Heavy-Chain and Light-Chain Swaps Against a Ubiquitin Family Protein

The target is a ubiquitin family protein from Parabasalia.

Target sequence: MDNLDNQNTQVKEDGQEDGAGTINITITDPQGDEVLFKIKRTAKMRRLFSAYCKRMSVDPDSMRFFHQGERINDDDTPDSLVLKDGAKIDAFVRQVAGAF

Starting antibody, the first reference, with each chain numbered sequentially from its first residue: VH: QVQLKQSDAELVKPGASVKISCKASGYTFTNYAIHWVKQKPEQGLDWIGYIRIVNGSAKYNEKFKDKVTLTADKSSSTASMHLNSLTSEDSAVYFCKRWYNNPYYWGQGTTLTVSS VL: DILMTQSHKFMSTSVGDRVSITCKASQDVSTQLAWYQQKPGRSPKVLIYSATNRHTGVPDRFTGSGSGTDFTLTISNVQSEDLTDYFCQQSWGWPETFGVGTKLELK

This is the structural model for those sequences.
Amino acid sequence: MDNLDNQNTQVKEDGQEDGAGTINITITDPQGDEVLFKIKRTAKMRRLFSAYCKRMSVDPDSMRFFHQGERINDDDTPDSLVLKDGAKIDAFVRQVAGAF
Amino acid sequence: QVQLKQSDAELVKPGASVKISCKASGYTFTNYAIHWVKQKPEQGLDWIGYIRIVNGSAKYNEKFKDKVTLTADKSSSTASMHLNSLTSEDSAVYFCKRWYNNPYYWGQGTTLTVSS
Amino acid sequence: DILMTQSHKFMSTSVGDRVSITCKASQDVSTQLAWYQQKPGRSPKVLIYSATNRHTGVPDRFTGSGSGTDFTLTISNVQSEDLTDYFCQQSWGWPETFGVGTKLELK
Repeated sequence: MDNLDNQNTQVKEDGQEDGAGTINITITDPQGDEVLFKIKRTAKMRRLFSAYCKRMSVDPDSMRFFHQGERINDDDTPDSLVLKDGAKIDAFVRQVAGAF
Repeated sequence: QVQLKQSDAELVKPGASVKISCKASGYTFTNYAIHWVKQKPEQGLDWIGYIRIVNGSAKYNEKFKDKVTLTADKSSSTASMHLNSLTSEDSAVYFCKRWYNNPYYWGQGTTLTVSS
Repeated sequence: DILMTQSHKFMSTSVGDRVSITCKASQDVSTQLAWYQQKPGRSPKVLIYSATNRHTGVPDRFTGSGSGTDFTLTISNVQSEDLTDYFCQQSWGWPETFGVGTKLELK
């Protein structure tokens, strides 16, 4: 049992480390579809956004991400944004004029 | 409840440097970025940049990156904007503002006059 | 930089009229658009955020519409206190940018 948890790719180390550096984040699109991620609080947000875009099969250049209405920088981290566990991020896609 | 109180108006000579401060109250200072905006008389507004209080990282409008340095002092709940090598083009009202989900909270503005 | 164009620097109206102030973005900004009111010597006041959402305490005669590149602030039943400056701001791109403003004047 314990060895299976230790093989998890999460950054949390077993033992005396509590309050590890991971956080749950929900990304929500305008249709209300949600995707849950767990990442390190020190990880760059670009990693999260890349994972989201790959999972959703969308062009990362067409997507922008916002927390409480403020645009997130790719170099931000959950720590720099002061995110709490369960934080919600809104994903928006650029509208394509002229249906190209 | 949330308040951003800016420092008093400044009258300075060309070539000098100045610090404009923005003291926050009514919320946890480290939780939100502070943005800065320039409003020149008879002209529109320019976004200067923001600072993330928790780690001091800043993003600048390229237009201001050689003019402005943004800092924050967590112990005094004060964000500051430092302007160097002042010219008459820097005369303006400067605002700090804080983003929060529904409302923006704006400071009252600080008038900077650069006069030879 | 995303250019925000307000085509009318001045607009004349009468109390009780309906007026529409426009803002056009040089590229798609989705719904990341705010409208501000500013009276002389005062800091800007948010009227509309996210293109269509009225900020708390703003009278319902103020309505925001549009998305993408074309946005409109509509003031129905104009009041005398509404005869002041209005400008838009996009927060889709960095740098954030503002329209130069539209001054609403008495006809």

Every structure and every change in binding described here comes from computer modelling, and none of it has been measured in a laboratory.

Should the pair of swaps heavy-chain R52N and light-chain S91K be avoided? Result: Yes, predicted binding drops by a large margin, and the reference stays. In the reference, R52 in CDR-H2 forms salt bridges with target E70 and D76, while S91 in CDR-L3 only grazes target F66 and R71. The variant has no reliable modelled pose. Neutral N52 cannot replace the salt bridges, which may be part of the trouble, though the two swaps are not separated.

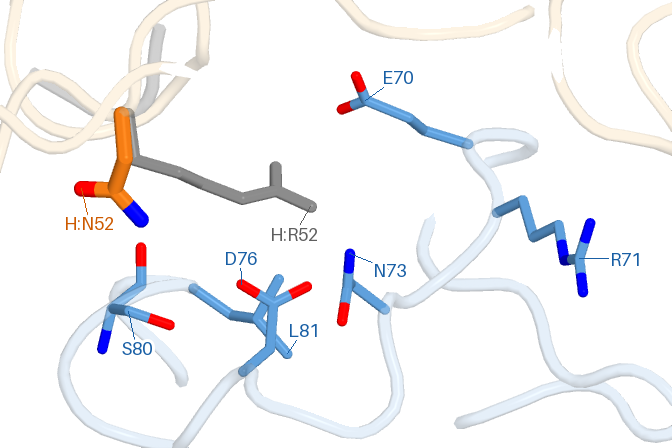
Heavy-chain R52N laid onto the earlier pose, with the old side chain gray, the new one orange and target residues, including E70, D76 and S80, blue. The close-ups each come from a single predicted structure, whose polar contacts are dashed; some don't hold up in repeat predictions, and the text doesn't count them.

Will the target be bound less tightly after heavy-chain H35Y and light-chain W92F together? Result: Yes, far less tightly, by prediction, so the reference is kept. H35 in CDR-H1 hydrogen-bonds to target E70. W92 in CDR-L3 packs against target R64, F66, F92 and R94, and its backbone hydrogen-bonds to R64. The variant's contacts can't be read with confidence. F92 on the light chain is smaller than tryptophan and may cover less of the target, but H35Y could equally be at fault.

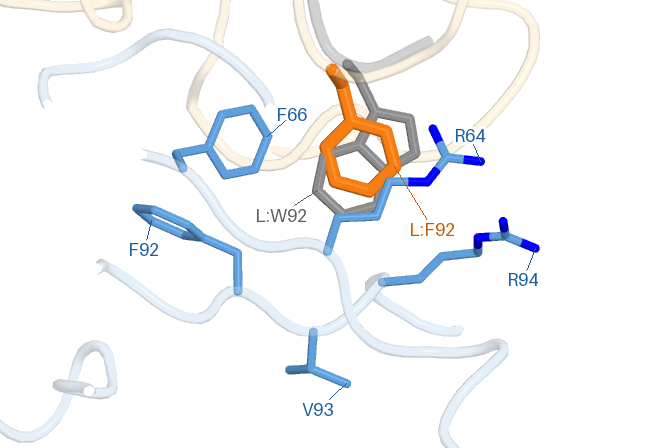
Light-chain W92F laid onto the earlier pose, beside target R64, F66, F92, V93 and R94.

How does the light-chain Q32Y variant stack up against the reference on binding? Result: Far behind it, according to the model, and the reference carries on. Q32 sits in CDR-L1 and packs on target F66. An aromatic residue beside a phenylalanine sounds attractive, yet no dependable pose emerges for Y32. Tyrosine is bulkier than glutamine, so it may simply be too large for this spot.

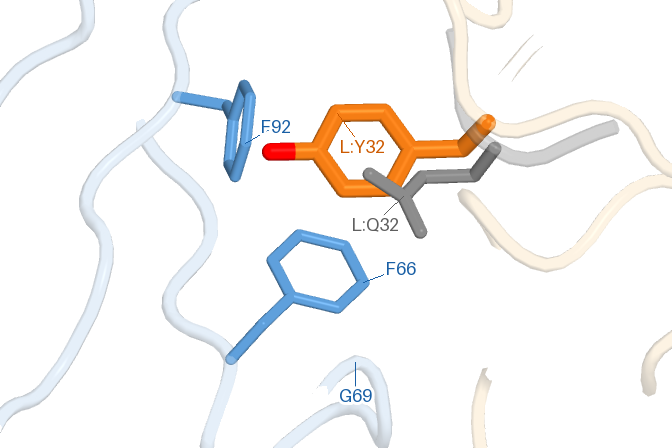
Light-chain Q32Y laid onto the earlier pose, with target F66, G69 and F92 drawn.

Should heavy-chain Y50S and light-chain S30N be avoided as a pair? Result: Yes, binding is predicted to fall steeply, and the reference is unchanged. Both positions touch the target only lightly: Y50 in CDR-H2 meets target N73 and D76, and S30 in CDR-L1 meets target F92. With no trustworthy pose for the variant, these slight contacts don't explain so large a loss, nor show which swap matters more.

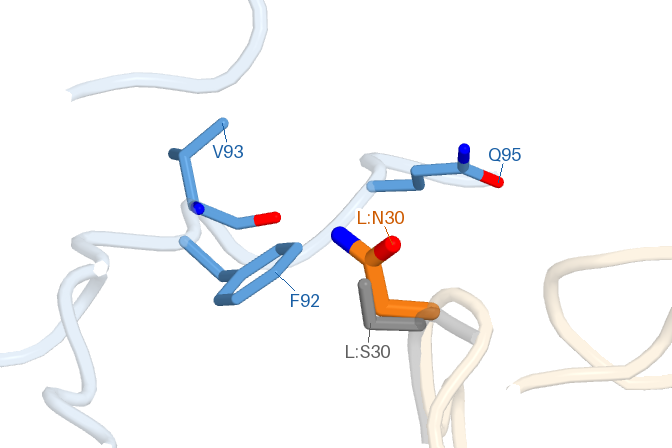
Light-chain S30N laid onto the earlier pose, near target F92, V93 and Q95.

Will the target be bound less tightly after light-chain T31N? Result: Yes, much less tightly, the model predicts, so the reference remains. T31, in CDR-L1, has no lasting contact with the target to begin with, and the variant's pose is too uncertain to show what N31 does. This is a single swap, so the loss belongs to it, but the contacts offer no explanation.

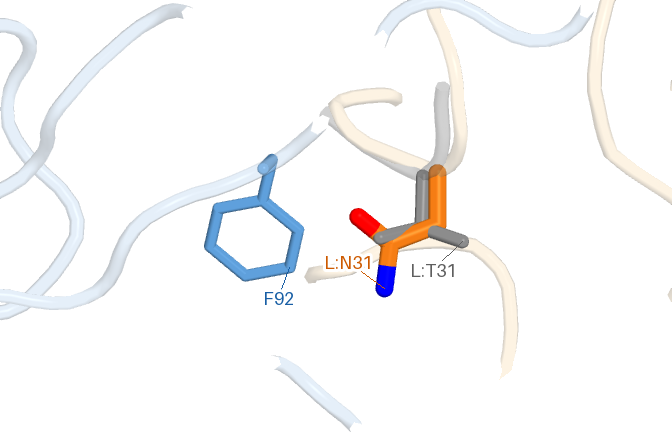
Light-chain T31N laid onto the earlier pose, with target F92 drawn.

How does the variant with heavy-chain Y50L and heavy-chain W99H stack up against the reference on binding? Result: Well behind it in the predictions, and it is set aside. Y50 makes only light contact with target N73 and D76. W99 in CDR-H3 does more, packing on target Q68, G69 and E70 while its side chain hydrogen-bonds to the backbone of Q68. No pose can be trusted for the variant. Histidine is smaller than tryptophan and may fill less of this space, but Y50L shares the result.

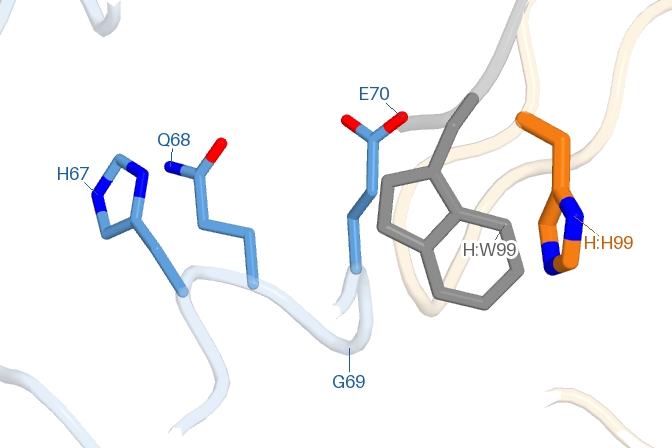
Heavy-chain W99H laid onto the earlier pose, beside target H67, Q68, G69 and E70.

Should light-chain W92Q be avoided? Result: Yes, predicted binding drops sharply, and the reference holds its place. W92 spans target R64, F66, F92 and R94, a mixture of aromatic and positively charged residues. Q92 has no aromatic ring to offer them, which probably matters here, although the variant's own contacts cannot be seen in any settled pose. Here the swap stands alone, so the loss is its own.

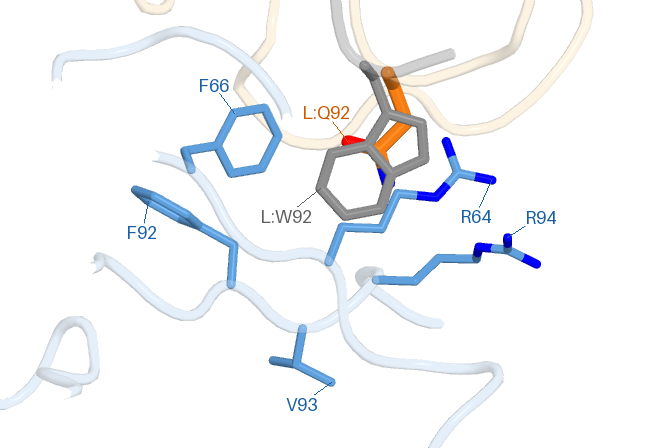
Light-chain W92Q laid onto the earlier pose, with target R64, F66, F92, V93 and R94 drawn.

Will the target be bound less tightly after heavy-chain W99L and light-chain T31I? Result: No, far more tightly, by prediction, and this variant becomes the new reference. At heavy-chain position 99, the tryptophan's hydrogen bond to the backbone of target Q68 and its packing on Q68 and G69 disappear, leaving L99 packed on target E70. In CDR-L1, I31 now packs on target F92, where T31 had no steady partner. A greasy side chain against an aromatic one is a plausible source of gain, but the swaps arrive together and neither can claim the credit.

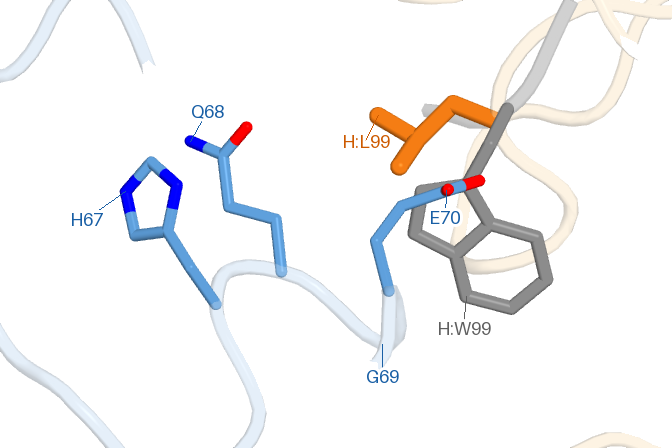
Heavy-chain W99L, with target H67, Q68, G69 and E70 drawn.

How does the variant with heavy-chain R52I and heavy-chain Y100F, built on the L99 and I31 reference, stack up on binding? Result: Far behind, as modelled, so that reference stays. R52 packs on target D76 and S80 and keeps a salt bridge with D76. Y100 in CDR-H3 brushes target G69 and E70. The variant gives no firm pose. Isoleucine carries no charge to pair with D76, a likely handicap, while the share due to Y100F remains unknown.

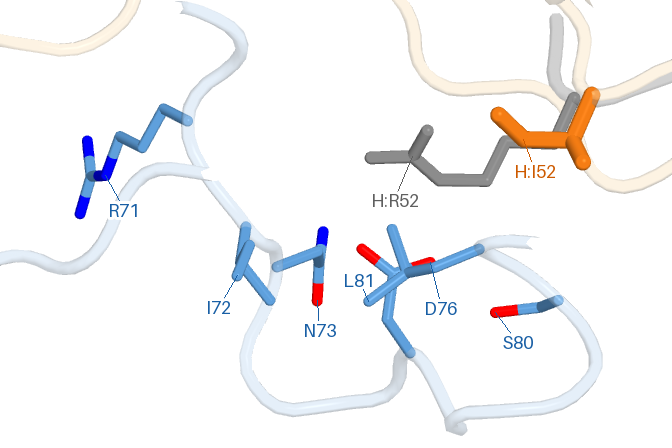
Heavy-chain R52I laid onto the earlier pose, near target R71, I72, N73, D76, S80 and L81.

Should heavy-chain L99V and light-chain W94F be avoided together? Result: Yes, predicted binding falls heavily, and the reference is retained. L99 packs on target E70, but the shorter V99 hardly reaches it. In CDR-L3, W94 packs on target R71, I72 and N73, whereas F94 keeps only R71. Heavy-chain Y50 gains a hydrogen bond to target N73, yet R52 loses packing on D76 and light-chain W92 loses packing on V93. Both new side chains are smaller, which may explain the thinner contact; their separate effects are unresolved.

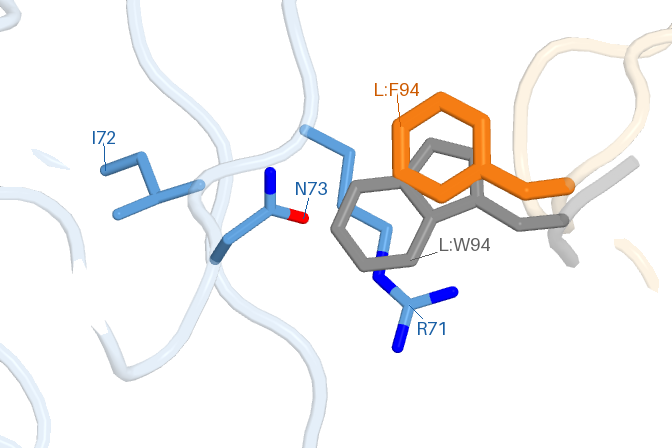
Light-chain W94F, with target R71, I72 and N73 drawn.

Will the target be bound less tightly after light-chain S30R? Result: Yes, far less tightly in the model, and the reference survives. S30 only skims target F92 and V93. R30's side chain gains a hydrogen bond to the backbone of V93, but light-chain D28 stops packing on target R94 and W92 stops packing on V93. Bringing a positive charge close to positively charged R94 may be unfavorable, and one new hydrogen bond does not rescue the variant.

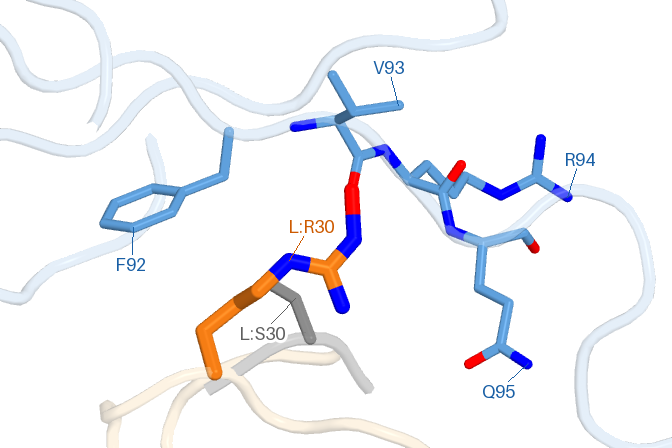
Light-chain S30R, with target F92, V93, R94 and Q95 drawn.

How does the variant with heavy-chain V54N and light-chain Q32L stack up against the reference on binding? Result: A long way behind, by prediction, and it is not carried forward. V54 in CDR-H2 packs on target S80 and V82; N54 keeps V82 and hydrogen-bonds through its side chain to the backbone of S80. L32 packs on target F66 and F92, just as Q32 does. Elsewhere, light-chain S30 and S67 gain hydrogen bonds, to the backbone of V93 and to Q95, and W92 gains packing on S62. Against that, R52 loses its packing on D76 and S80, and W92 loses F66. Replacing greasy V54 with polar asparagine may weaken this patch, but the pair hides each swap's part.

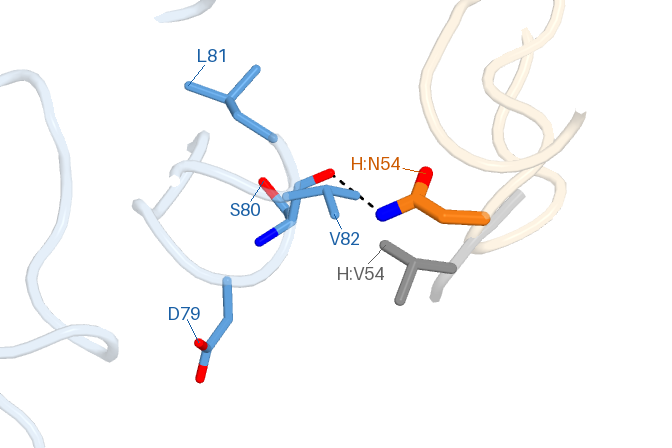
Heavy-chain V54N, with target D79, S80, L81 and V82 drawn.

Should light-chain I31N and light-chain W92F be avoided as a pair? Result: Yes, binding is predicted to drop greatly, leaving the reference in place. I31 packs on target F92. W92 packs on target R64, F66, F92, V93 and R94, with backbone hydrogen bonds to R64 and R71. The variant's pose is unsettled, so its contacts are unknown. Polar N31 suits an aromatic neighbor less well than isoleucine, one possible reason, but W92F changes at the same time.

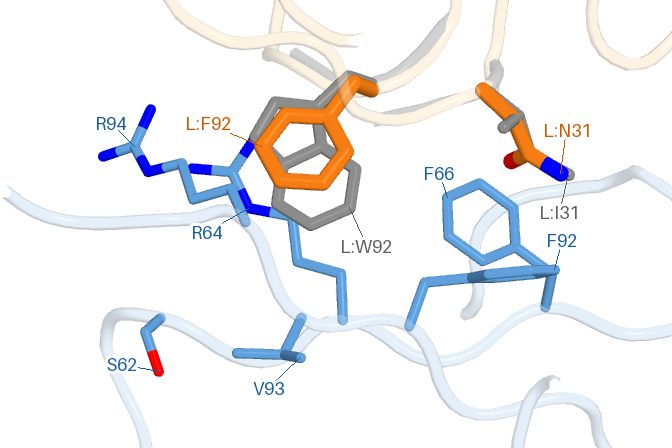
Light-chain W92F and I31N laid onto the earlier pose, near target S62, R64, F66, F92, V93 and R94.

Will the target be bound less tightly after heavy-chain N55Y and light-chain D28E? Result: Yes, plainly less tightly, the model suggests, so the reference is kept. N55 in CDR-H2 barely meets target S80, while Y55 packs on D79 and S80 and hydrogen-bonds to D79. R52 also gains a hydrogen bond to the backbone of target R71. But V54 loses its packing on S80 and V82, and in CDR-L1, E28 gives up D28's packing on R94 and its side-chain hydrogen bond to the backbone of Q95, packing on Q95 instead. The new contacts may come at the expense of neighboring ones; which swap costs more is unclear.

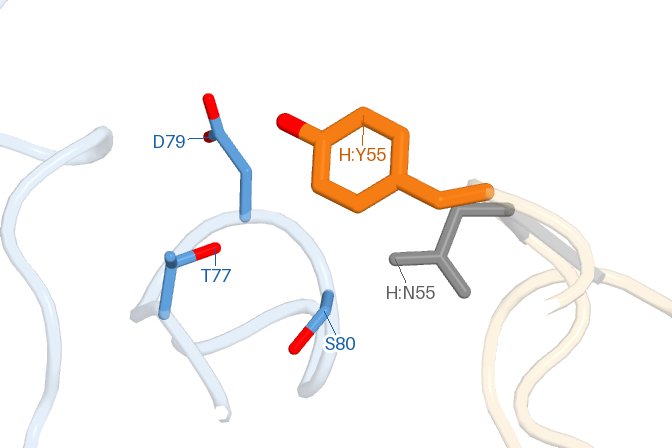
Heavy-chain N55Y, with target T77, D79 and S80 drawn.

How does the light-chain W92F variant, with no companion swap, stack up against the reference on binding? Result: Far behind it, as predicted, and the reference stands. W92 still has its broad packing on target R64, F66, F92, V93 and R94 and its backbone hydrogen bonds to R64 and R71. No sound pose shows what F92 on the light chain keeps. It is aromatic like tryptophan but smaller, so size seems to matter as well as aromaticity.

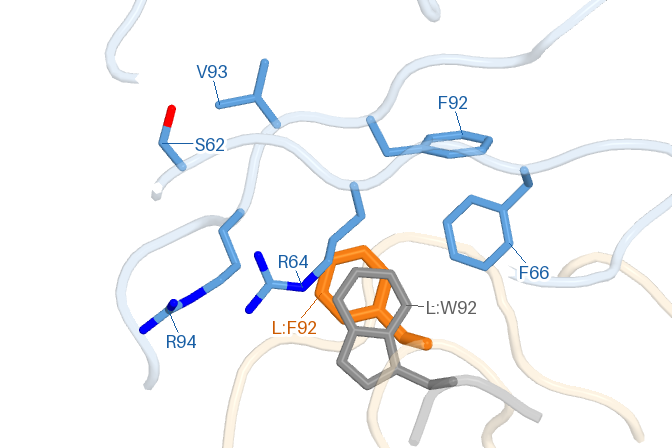
Light-chain W92F laid onto the earlier pose, near target S62, R64, F66, F92, V93 and R94.

Should light-chain S30V be avoided? Result: No, it is predicted to improve binding plainly, and the variant becomes the reference, with V30 joining L99 and I31. S30 only grazes target F92 and V93, whereas V30 packs on F92 and R94. W92 gives up its packing on V93, a cost that does not cancel the gain. A small greasy side chain probably suits F92 better than serine does, and as a lone swap it earns the credit.

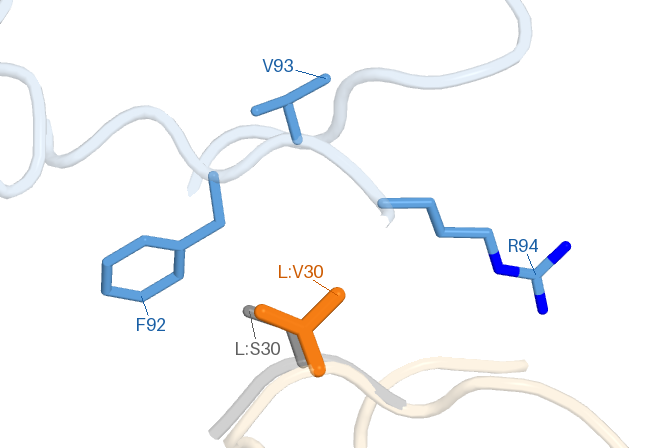
Light-chain S30V, with target F92, V93 and R94 drawn.

Will the target be bound less tightly after light-chain W92F, now alongside V30? Result: Yes, far less tightly, by prediction, and the V30 reference is retained. This time the contacts can be read. F92 on the light chain keeps its backbone hydrogen bond to target R64 and packs on R64, F66 and R94, but loses the hydrogen bond to R71 and the packing on target F92. Light-chain D28 picks up packing on Q95 while losing its packing and backbone hydrogen bond to R94, and V30 no longer packs on R94. The smaller ring probably leaves part of the surface uncovered.

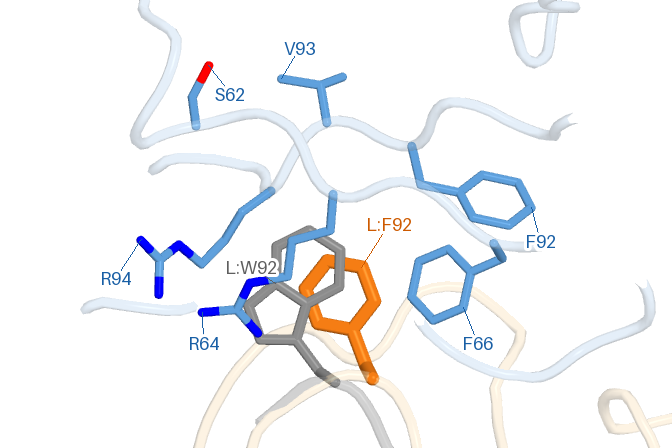
Light-chain W92F, with target S62, R64, F66, F92, V93 and R94 drawn.

The overall best design carries heavy-chain W99L with light-chain T31I and S30V, and its predicted binding is far stronger than the starting antibody's.

Final antibody: VH: QVQLKQSDAELVKPGASVKISCKASGYTFTNYAIHWVKQKPEQGLDWIGYIRIVNGSAKYNEKFKDKVTLTADKSSSTASMHLNSLTSEDSAVYFCKRLYNNPYYWGQGTTLTVSS VL: DILMTQSHKFMSTSVGDRVSITCKASQDVVIQLAWYQQKPGRSPKVLIYSATNRHTGVPDRFTGSGSGTDFTLTISNVQSEDLTDYFCQQSWGWPETFGVGTKLELK

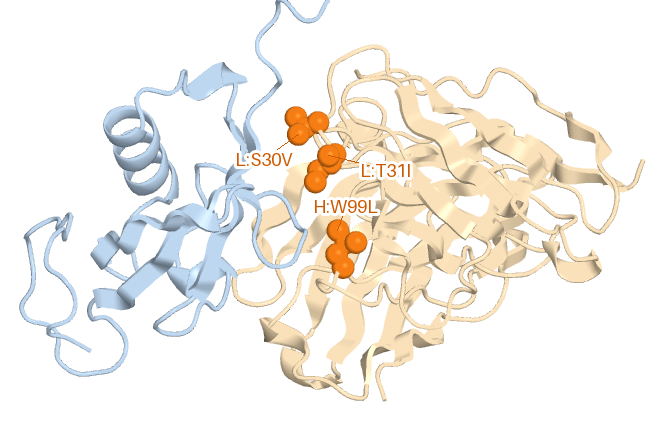
The whole final complex, with the target pale blue, the binder pale orange and the side chains that differ from the start shown as orange spheres.

What does this target want from a binder? The predictions favor a large aromatic side chain at light-chain 92, facing target R64, F66, F92 and R94: tryptophan is best there, and both phenylalanine and glutamine fail as lone swaps. Next to it, target F92 appears to favor small or medium greasy side chains. Valine at light-chain 30 helps by itself, while arginine there hurts. Isoleucine at light-chain 31 arrives with a gain shared with W99L, and asparagine at 31 fails alone from the starting design. Light-chain Q32 is best kept from becoming tyrosine.

On the heavy chain, the modelling favors keeping positively charged R52 opposite acidic E70 and D76, since neutral replacements appear only in losing pairs. Leucine at heavy-chain 99 belongs to the best design, while histidine and valine there lose in company. Keeping V54 against S80 and V82, and W94 on the light chain against R71, I72 and N73, also looks prudent, though those swaps were never tested alone. Above all, a new hydrogen bond is no guarantee: several variants gain one and are still predicted to bind worse, often while packing is lost elsewhere.